# Fitting a helical minibinder to a DUF1573 domain

A row of β-strands offers a binder an awkward mix of chemistry. At this site on a DUF1573 domain-containing protein from Cyclobacteriaceae, leucine, isoleucine and valine lie among small hydroxyl groups and charges of both signs. A binder has to cover the greasy parts while leaving the polar groups with partners or water. All structures and outcomes here are computed predictions, not assay measurements.

Target sequence: MMNYWLLAFFFTWGFLSEIHFPEGRLHDFGQIPQNKEVVHEFSIENTSSKKIRIVEVSTACGCTAVDFPKELAAGEMGKIKIRYDAKLMGIFKKHALVITTCEEQVHKLMISGEVVANKR

Starting binder, 92 residues: PYISEEDLKAFEENPTEETLYELLRKVYEENIEEFEEMDEEEAEVTLEEIGMRLIIEYTKKEKDDEKRVEKRKKYAKLAKKAAKEVIKEFRQ

Folding the sequences together gives this model.
């Protein structure tokens, strides 16, 4: 009699994502002063058994992907560093799209907050 | 479900900036009520994401890892540009 628990375990592993964001894909800066740049680092993990390359991090206007690893070895953690210039007043929601050599998904990251006036 | 198998195959036969733009334009137009309910930045990012998913499917056949990365990088940038041009056309 085959061990059904072991078969279920292997089946589950076959459906796990190759890329994981341990701290999530969303970051809220809250209120930030105008024209004062902010930075957030999104943790990214290669949960697969093979090397994955980060091909592109595409950002919206006002955002820059300041730094990201070109590749992640099996099980390796890295950081995608996103900078926002905070030039436009008001509530913002900005996305970054991450393309890797992983075949299954485009990964969407989001930063949000509200740019408020500087006091002099 | 935004891009049919026929549209993917047509793109694969002639993968250019123009054909990518026309495909994203068709996606917007066929789903215009959905896109017009989004703010402009959300609509643009959604189109860009759709284009990038097309690029992933298109490049799956390339077995050379370096060539696949190069194609994905090239076409991801074109998808961003194409999405901007479609939004400019419909939201201008």
């Amino acid at each position: 009699m085959m061990n059904y628990w072991l078969l279920a375990f292997f089946f589950t592993w076959g459906f796990l994502s190759e890329i994981h964001f341990p701290e999530g894909r969303l970051h809220d800066f809250g209120q930030i002063p105008q024209n004062k740049e902010v930075v957030h680092e999104f943790s990214i993990e290669n949960t697969s058994s093979k090397k994955i390359r980060i091909v592109e991090v595409s950002t919206a206007c006002g955002c820059t992907a300041v730094d990201f690893p070109k590749e992640l070895a099996a099980g390796e953690m890295g950081k995608i560093k996103i900078r926002y210039d905070a030039k436009l007043m008001g509530i913002f929601k900005k996305h970054a799209l991450v393309i890797t050599t992983c075949e299954e998904q485009v990964h969407k990251l989001m930063i949000s907050g509200e740019v408020v006036a500087n006091k002099r | 479900p935004y891009i049919s198998e026929e549209d993917l195959k047509a793109f694969e036969e002639n993968p250019t900036e123009e054909t990518l733009y026309e495909l994203l334009r068709k996606v917007y137009e066929e789903n215009i009520e959905e896109f017009e309910e989004m703010d402009e930045e959300e609509a643009e990012v959604t189109l860009e994401e759709i284009g990038m998913r097309l690029i992933i499917e298109y490049t799956k056949k390339e077995k050379d890892d370096e060539k696949r990365v190069e194609k994905r990088k090239k076409y991801a940038k074109l998808a961003k540009k194409a999405a901007k041009e479609v939004i400019k056309e419909f939201r201008q």

The binder meets the site with helix 3 (interface positions 41 to 60) and helix 4 (65 to 80). Each variant is compared with the parent sequence, meaning the best design so far.

## D to E at position 65

Judged against the parent sequence, this swap confers improved predicted binding. Binder D65 forms a salt bridge with R53 in a target loop, and glutamate keeps it. The extra methylene may let the same charge meet the arginine with less strain. E65 is carried forward.

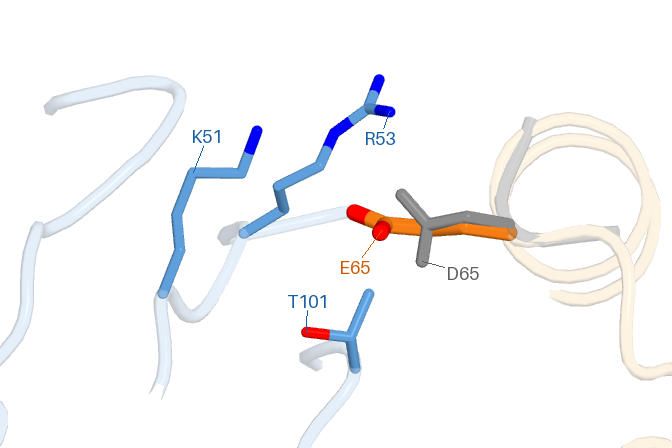
Position 65 changes from D (gray) to E (orange) near target K51, R53 and T101 (blue). The close-ups each come from a single predicted structure, whose polar contacts are dashed; some don't hold up in repeat predictions, and the text doesn't count them.

## K to N at position 60 and A to R at position 76

My read on this pair is a probable loss in predicted affinity. Binder N60 still lies against target E103 and adds a hydrogen bond to its backbone. Where A76 only grazes target I99, arginine covers it, pairs with E56 and hydrogen-bonds to S58. However, binder E41 loses target K94, and binder M52 leaves L97. The new contacts may disturb the existing fit, though neither swap can be blamed separately.

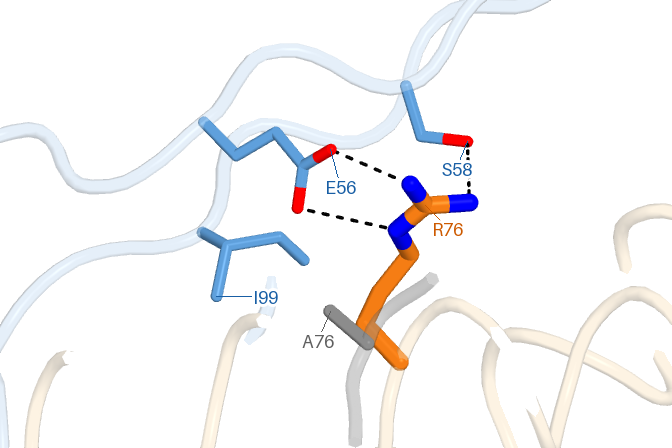
A to R at position 76, with target E56, S58 and I99.

## E to N at position 66 and K to N at position 73

With these swaps in place, the binder is predicted to fall far short of the parent sequence, and it has no reliably modelled placement on the target. Binder E66 normally pairs with target R53, while K73 sits at the fringe of V55 and E56. Shortening and neutralizing both may weaken helix 4's hold, but their effects cannot be separated.

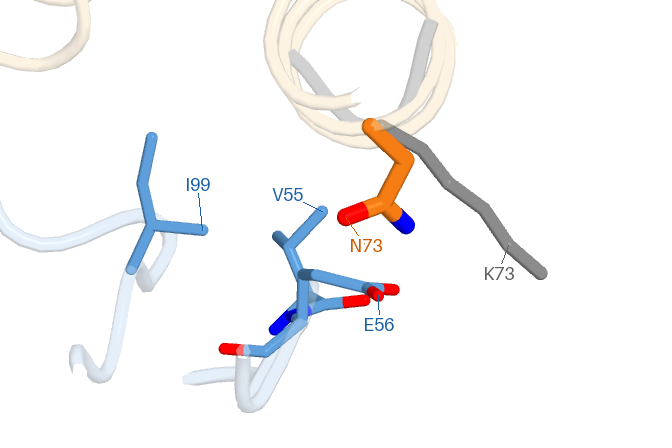
K to N at position 73, overlaid on the parent's pose, with target V55, E56 and I99.

## E to S at position 41 and E to A at position 48

This variant is modelled as a far worse binder than the parent sequence. On helix 3, E41 forms a salt bridge with target K94, and E48 hydrogen-bonds to S58 while resting on L97. Serine only brushes target K93, and alanine scarcely reaches L97. These small replacements probably cannot span the gap to the strands, though either could account for the loss.

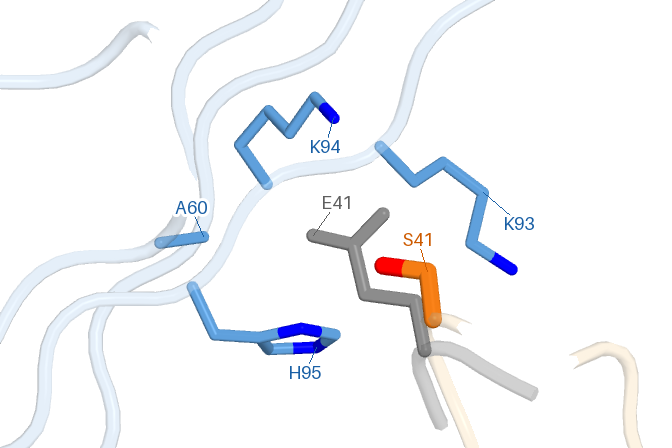
E to S at position 41, with target A60, K93, K94 and H95.

## K to L at positions 60 and 80

The double-leucine variant is expected to bind far less avidly than the parent sequence. Binder L60 has no lasting contact where lysine lies against target E103. L80 touches target S58, but has no side-chain donor to replace lysine's hydrogen bond to the T59 backbone. Binder E48 also loses S58 and L97. Hydrocarbon seems a poor match for these polar surroundings, although the swaps are confounded.

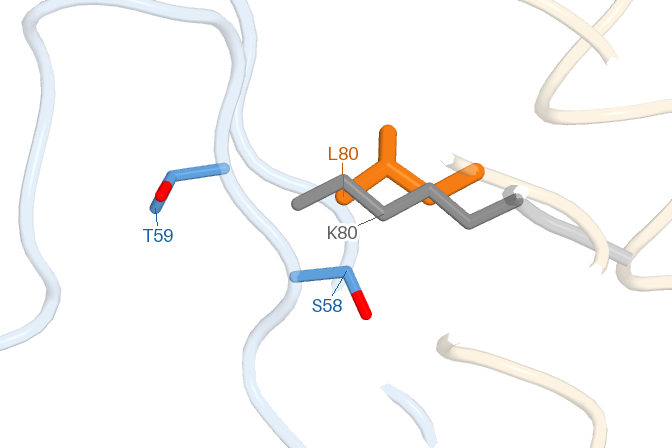
K to L at position 80, with target S58 and T59.

## V to I at position 69

The predicted effect on binding is unfavorable. Binder V69 nestles against target R53 and V55, and isoleucine keeps both while reaching T101. On helix 3, M52 gains target I99 and E49 loses L97. Valine may already fill the available space, so that even one more carbon nudges the binder.

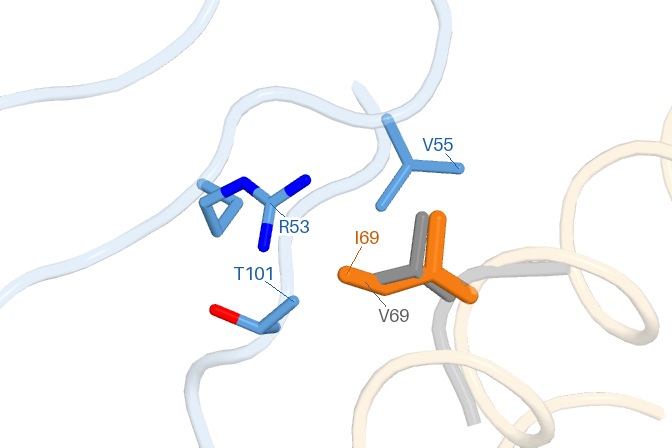
V to I at position 69, with target R53, V55 and T101.

## E to D at position 66

Against the parent sequence, this swap confers essentially no change in predicted binding. Either acid on the binder forms the salt bridge with target R53, which suggests that charge matters more than length here. The parent keeps E66.

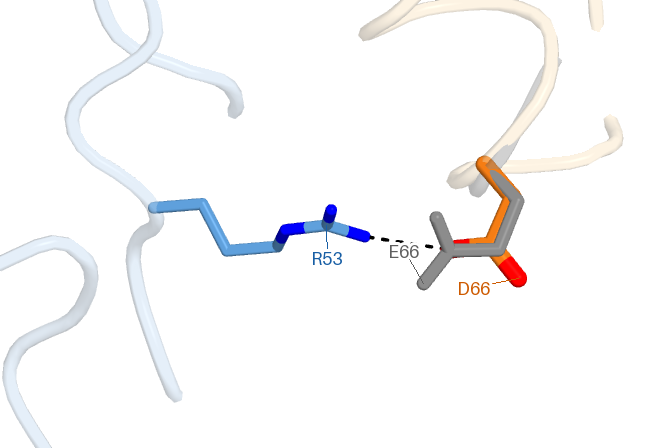
E to D at position 66, with target R53.

## A to V at position 76

I read this swap as a large loss in predicted affinity. Valine presses against target E56 and I99, where alanine makes only glancing contact with I99. Meanwhile, binder I56 loses target I99 and E103. As with arginine here, added bulk may unsettle neighboring contacts. Valine's branching also suits a helix less well than alanine does.

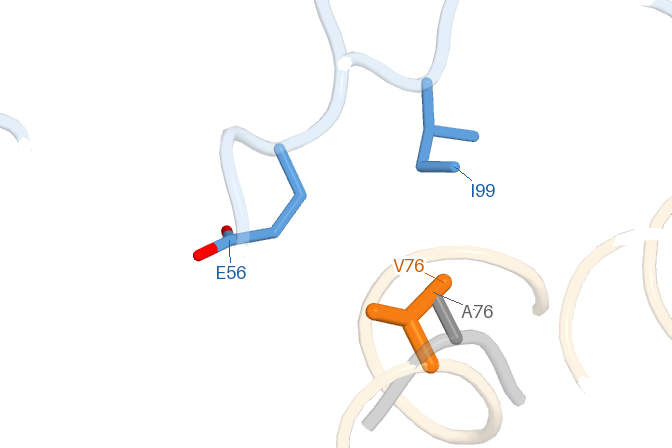
A to V at position 76, with target E56 and I99.

## R to S at position 72 and K to H at position 80

Carrying both swaps, the binder underperforms the parent sequence by a wide margin in the prediction. Binder R72 hydrogen-bonds to the target's T100 backbone and forms a salt bridge with E103. Serine does neither and just skims V55. H80 bonds to target S58 in place of the T59 backbone. Helix 4 thus gives up its backbone bonds, a plausible cost that cannot be assigned to one swap.

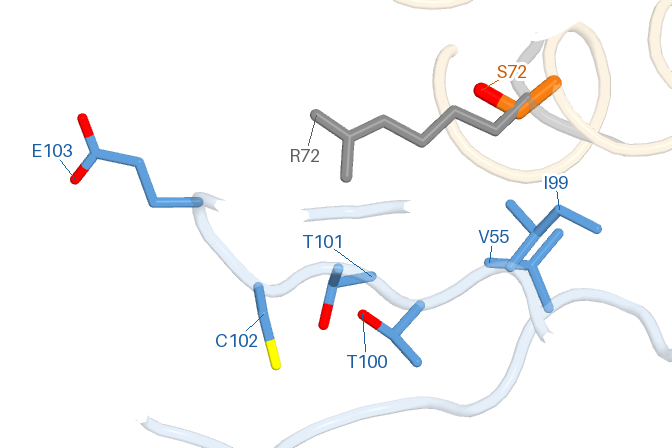
R to S at position 72, with target V55, I99, T100 and E103.

## R to Q at position 72

The glutamine variant is a worse predicted binder than the parent sequence. Although it can donate hydrogen bonds, binder Q72 loses the T100 backbone and the E103 salt bridge, merely brushing target V55 and Q105. Binder R53 finds target E104, evidently without making up the difference. This isolated swap suggests that position 72 needs arginine's reach and charge.

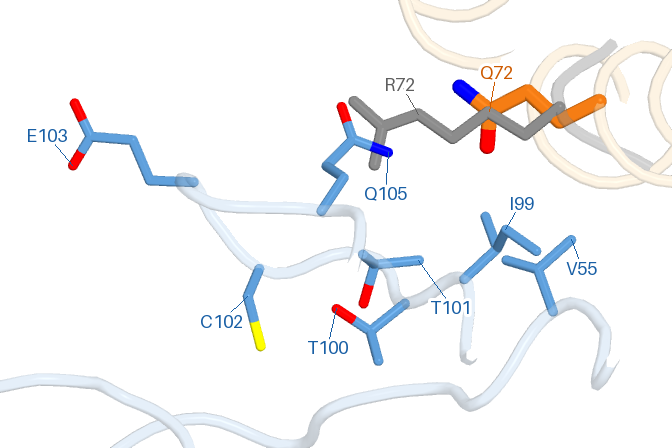
R to Q at position 72, with target V55, T100, E103 and Q105.

## M to Y at position 52

This variant is expected to bind less avidly than the parent sequence. Binder M52 lies across the hydrophobic target residues L97 and V106. Tyrosine keeps V106 but trades L97 for I99, which binder I56 then loses. A rigid ring probably follows this surface less well than flexible methionine.

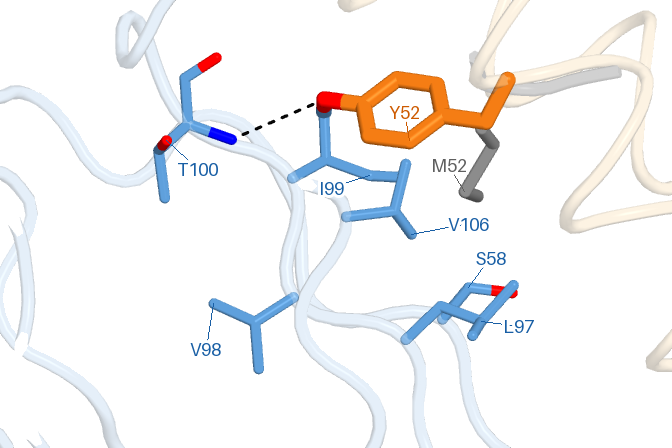
M to Y at position 52, with target L97, I99 and V106.

## K to N at position 80

The computed effect on binding is strongly unfavorable. Binder N80 keeps lysine's hydrogen bond to the target's T59 backbone and adds one to S58, so the local contacts do not explain the result. Farther away, binder I56 and K60 move from target E103 to E104. Lysine's length or charge may matter, since leucine and histidine here also lack that combination.

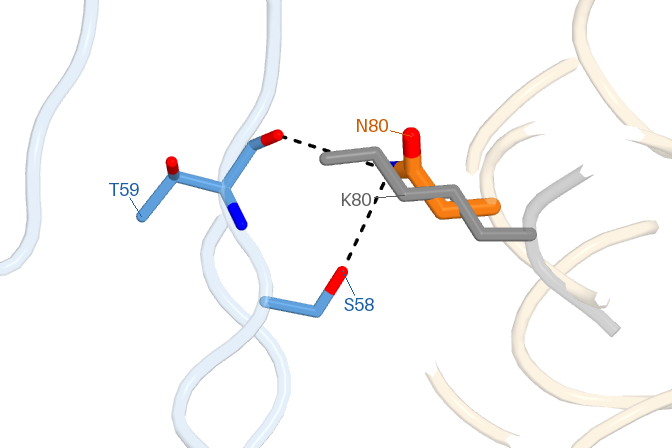
K to N at position 80, with target S58 and T59.

## E to Q at position 49 and R to H at position 72

Relative to the parent sequence, these swaps confer greatly diminished predicted binding. Binder Q49 stays on target V106 and bonds to its backbone, but loses L97 and the salt bridge with K108. H72 gives up T100 and E103 for a faint touch of V55. The whole binder shifts, perhaps because each helix loses a charged anchor, although each swap's share is unknown.

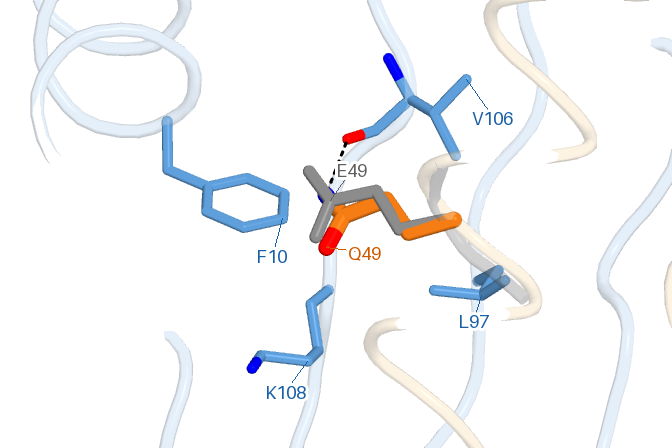
E to Q at position 49, with the old binder overlaid on the new pose, near target L97, V106 and K108.

## E to W at position 41 and V to W at position 69

My reading is a steep drop in predicted affinity. Binder W41 leans on target K93 and H95, giving up the K94 salt bridge. W69 adds T101 to R53 and V55, as isoleucine does, while binder I56 and K60 lose target E103. Lost charge pairing or crowding could each contribute.

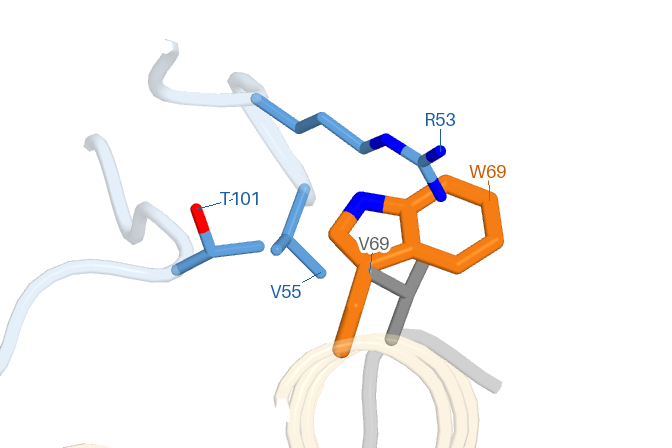
V to W at position 69, with target R53, V55 and T101.

## I to L at position 56 and E to D at position 66

With this pair in place, the binder is predicted to outperform the parent sequence. Binder L56 keeps target I99 and exchanges E103 for E104 and Q105. Binder K60 and R72 now engage E104, while D66 retains target R53. Because the aspartate swap alone makes no real difference, leucine is the likely source of the gain. Branching farther from the backbone may suit both the helix and the target's loop. Both swaps are carried forward.

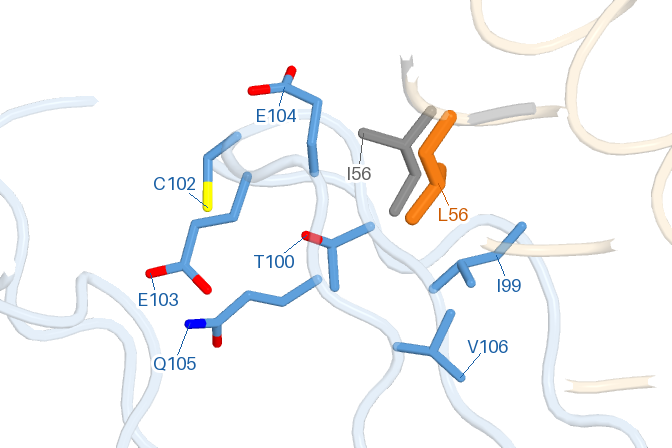
I to L at position 56, with target I99, E103, E104 and Q105.

## L to R at position 56

The arginine variant is modelled as a much poorer binder than the parent sequence. Binder R56 hydrogen-bonds to the target's E103 backbone and still touches Q105, but abandons leucine's contacts with I99 and E104. Binder M52 also loses target L97. Despite the acidic loop nearby, this position seems better used for covering hydrophobic surface. L56 stays.

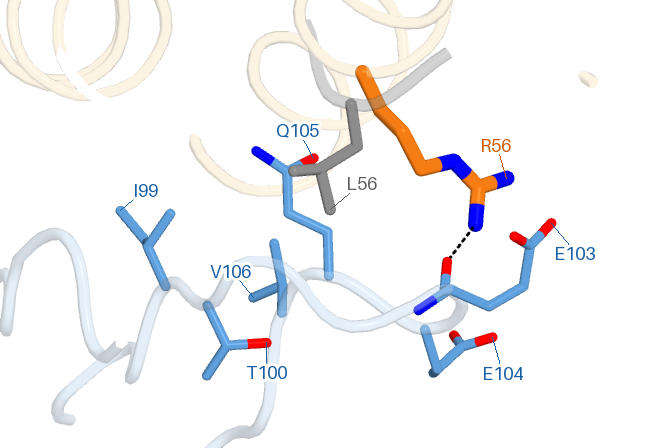
L to R at position 56, with target I99, E103, E104 and Q105.

## The final design

The best design carries leucine at 56, glutamate at 65 and aspartate at 66. It is predicted to bind far better than the starting binder, with a confidently modelled interface.

Final sequence: PYISEEDLKAFEENPTEETLYELLRKVYEENIEEFEEMDEEEAEVTLEEIGMRLILEYTKKEKDEDKRVEKRKKYAKLAKKAAKEVIKEFRQ

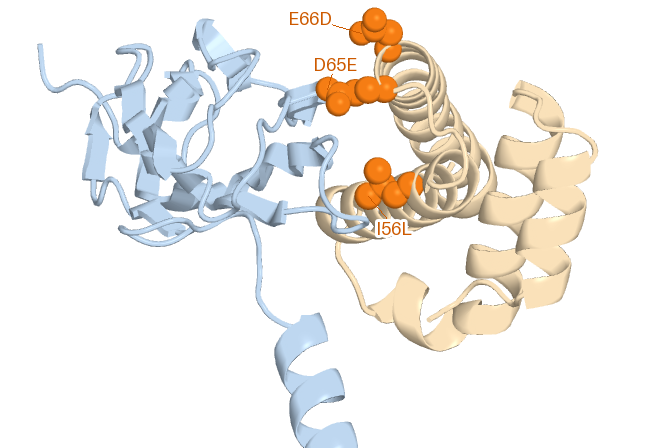
The final complex, with the target pale blue, the binder pale orange and the changed side chains as orange spheres.

## What this target wants

The predictions favor a flexible, nonaromatic hydrophobic center on helix 3. Binder V45 covers target H95 and L97, M52 spans L97 and V106, and L56 meets I99 and the adjoining loop. Around them, binder E41, E48 and E49 partner target K94, S58 and K108, and K60 lies against E104. Evidence for those polar positions comes only from paired swaps.

On helix 4, the predictions favor acids facing target R53: glutamate at 65 and either acid at 66. Long basic side chains suit positions 72 and 80, where arginine reaches the target's T100 backbone and acidic loop, and lysine reaches the T59 backbone. Binder K73 rests on target V55, while V69 and A76 do best left small.

The predictions disfavor added bulk at 69 or 76, tyrosine at 52, arginine at 56 and shorter replacements at 72 or 80. A new contact is worth weighing against whatever it displaces elsewhere on the interface.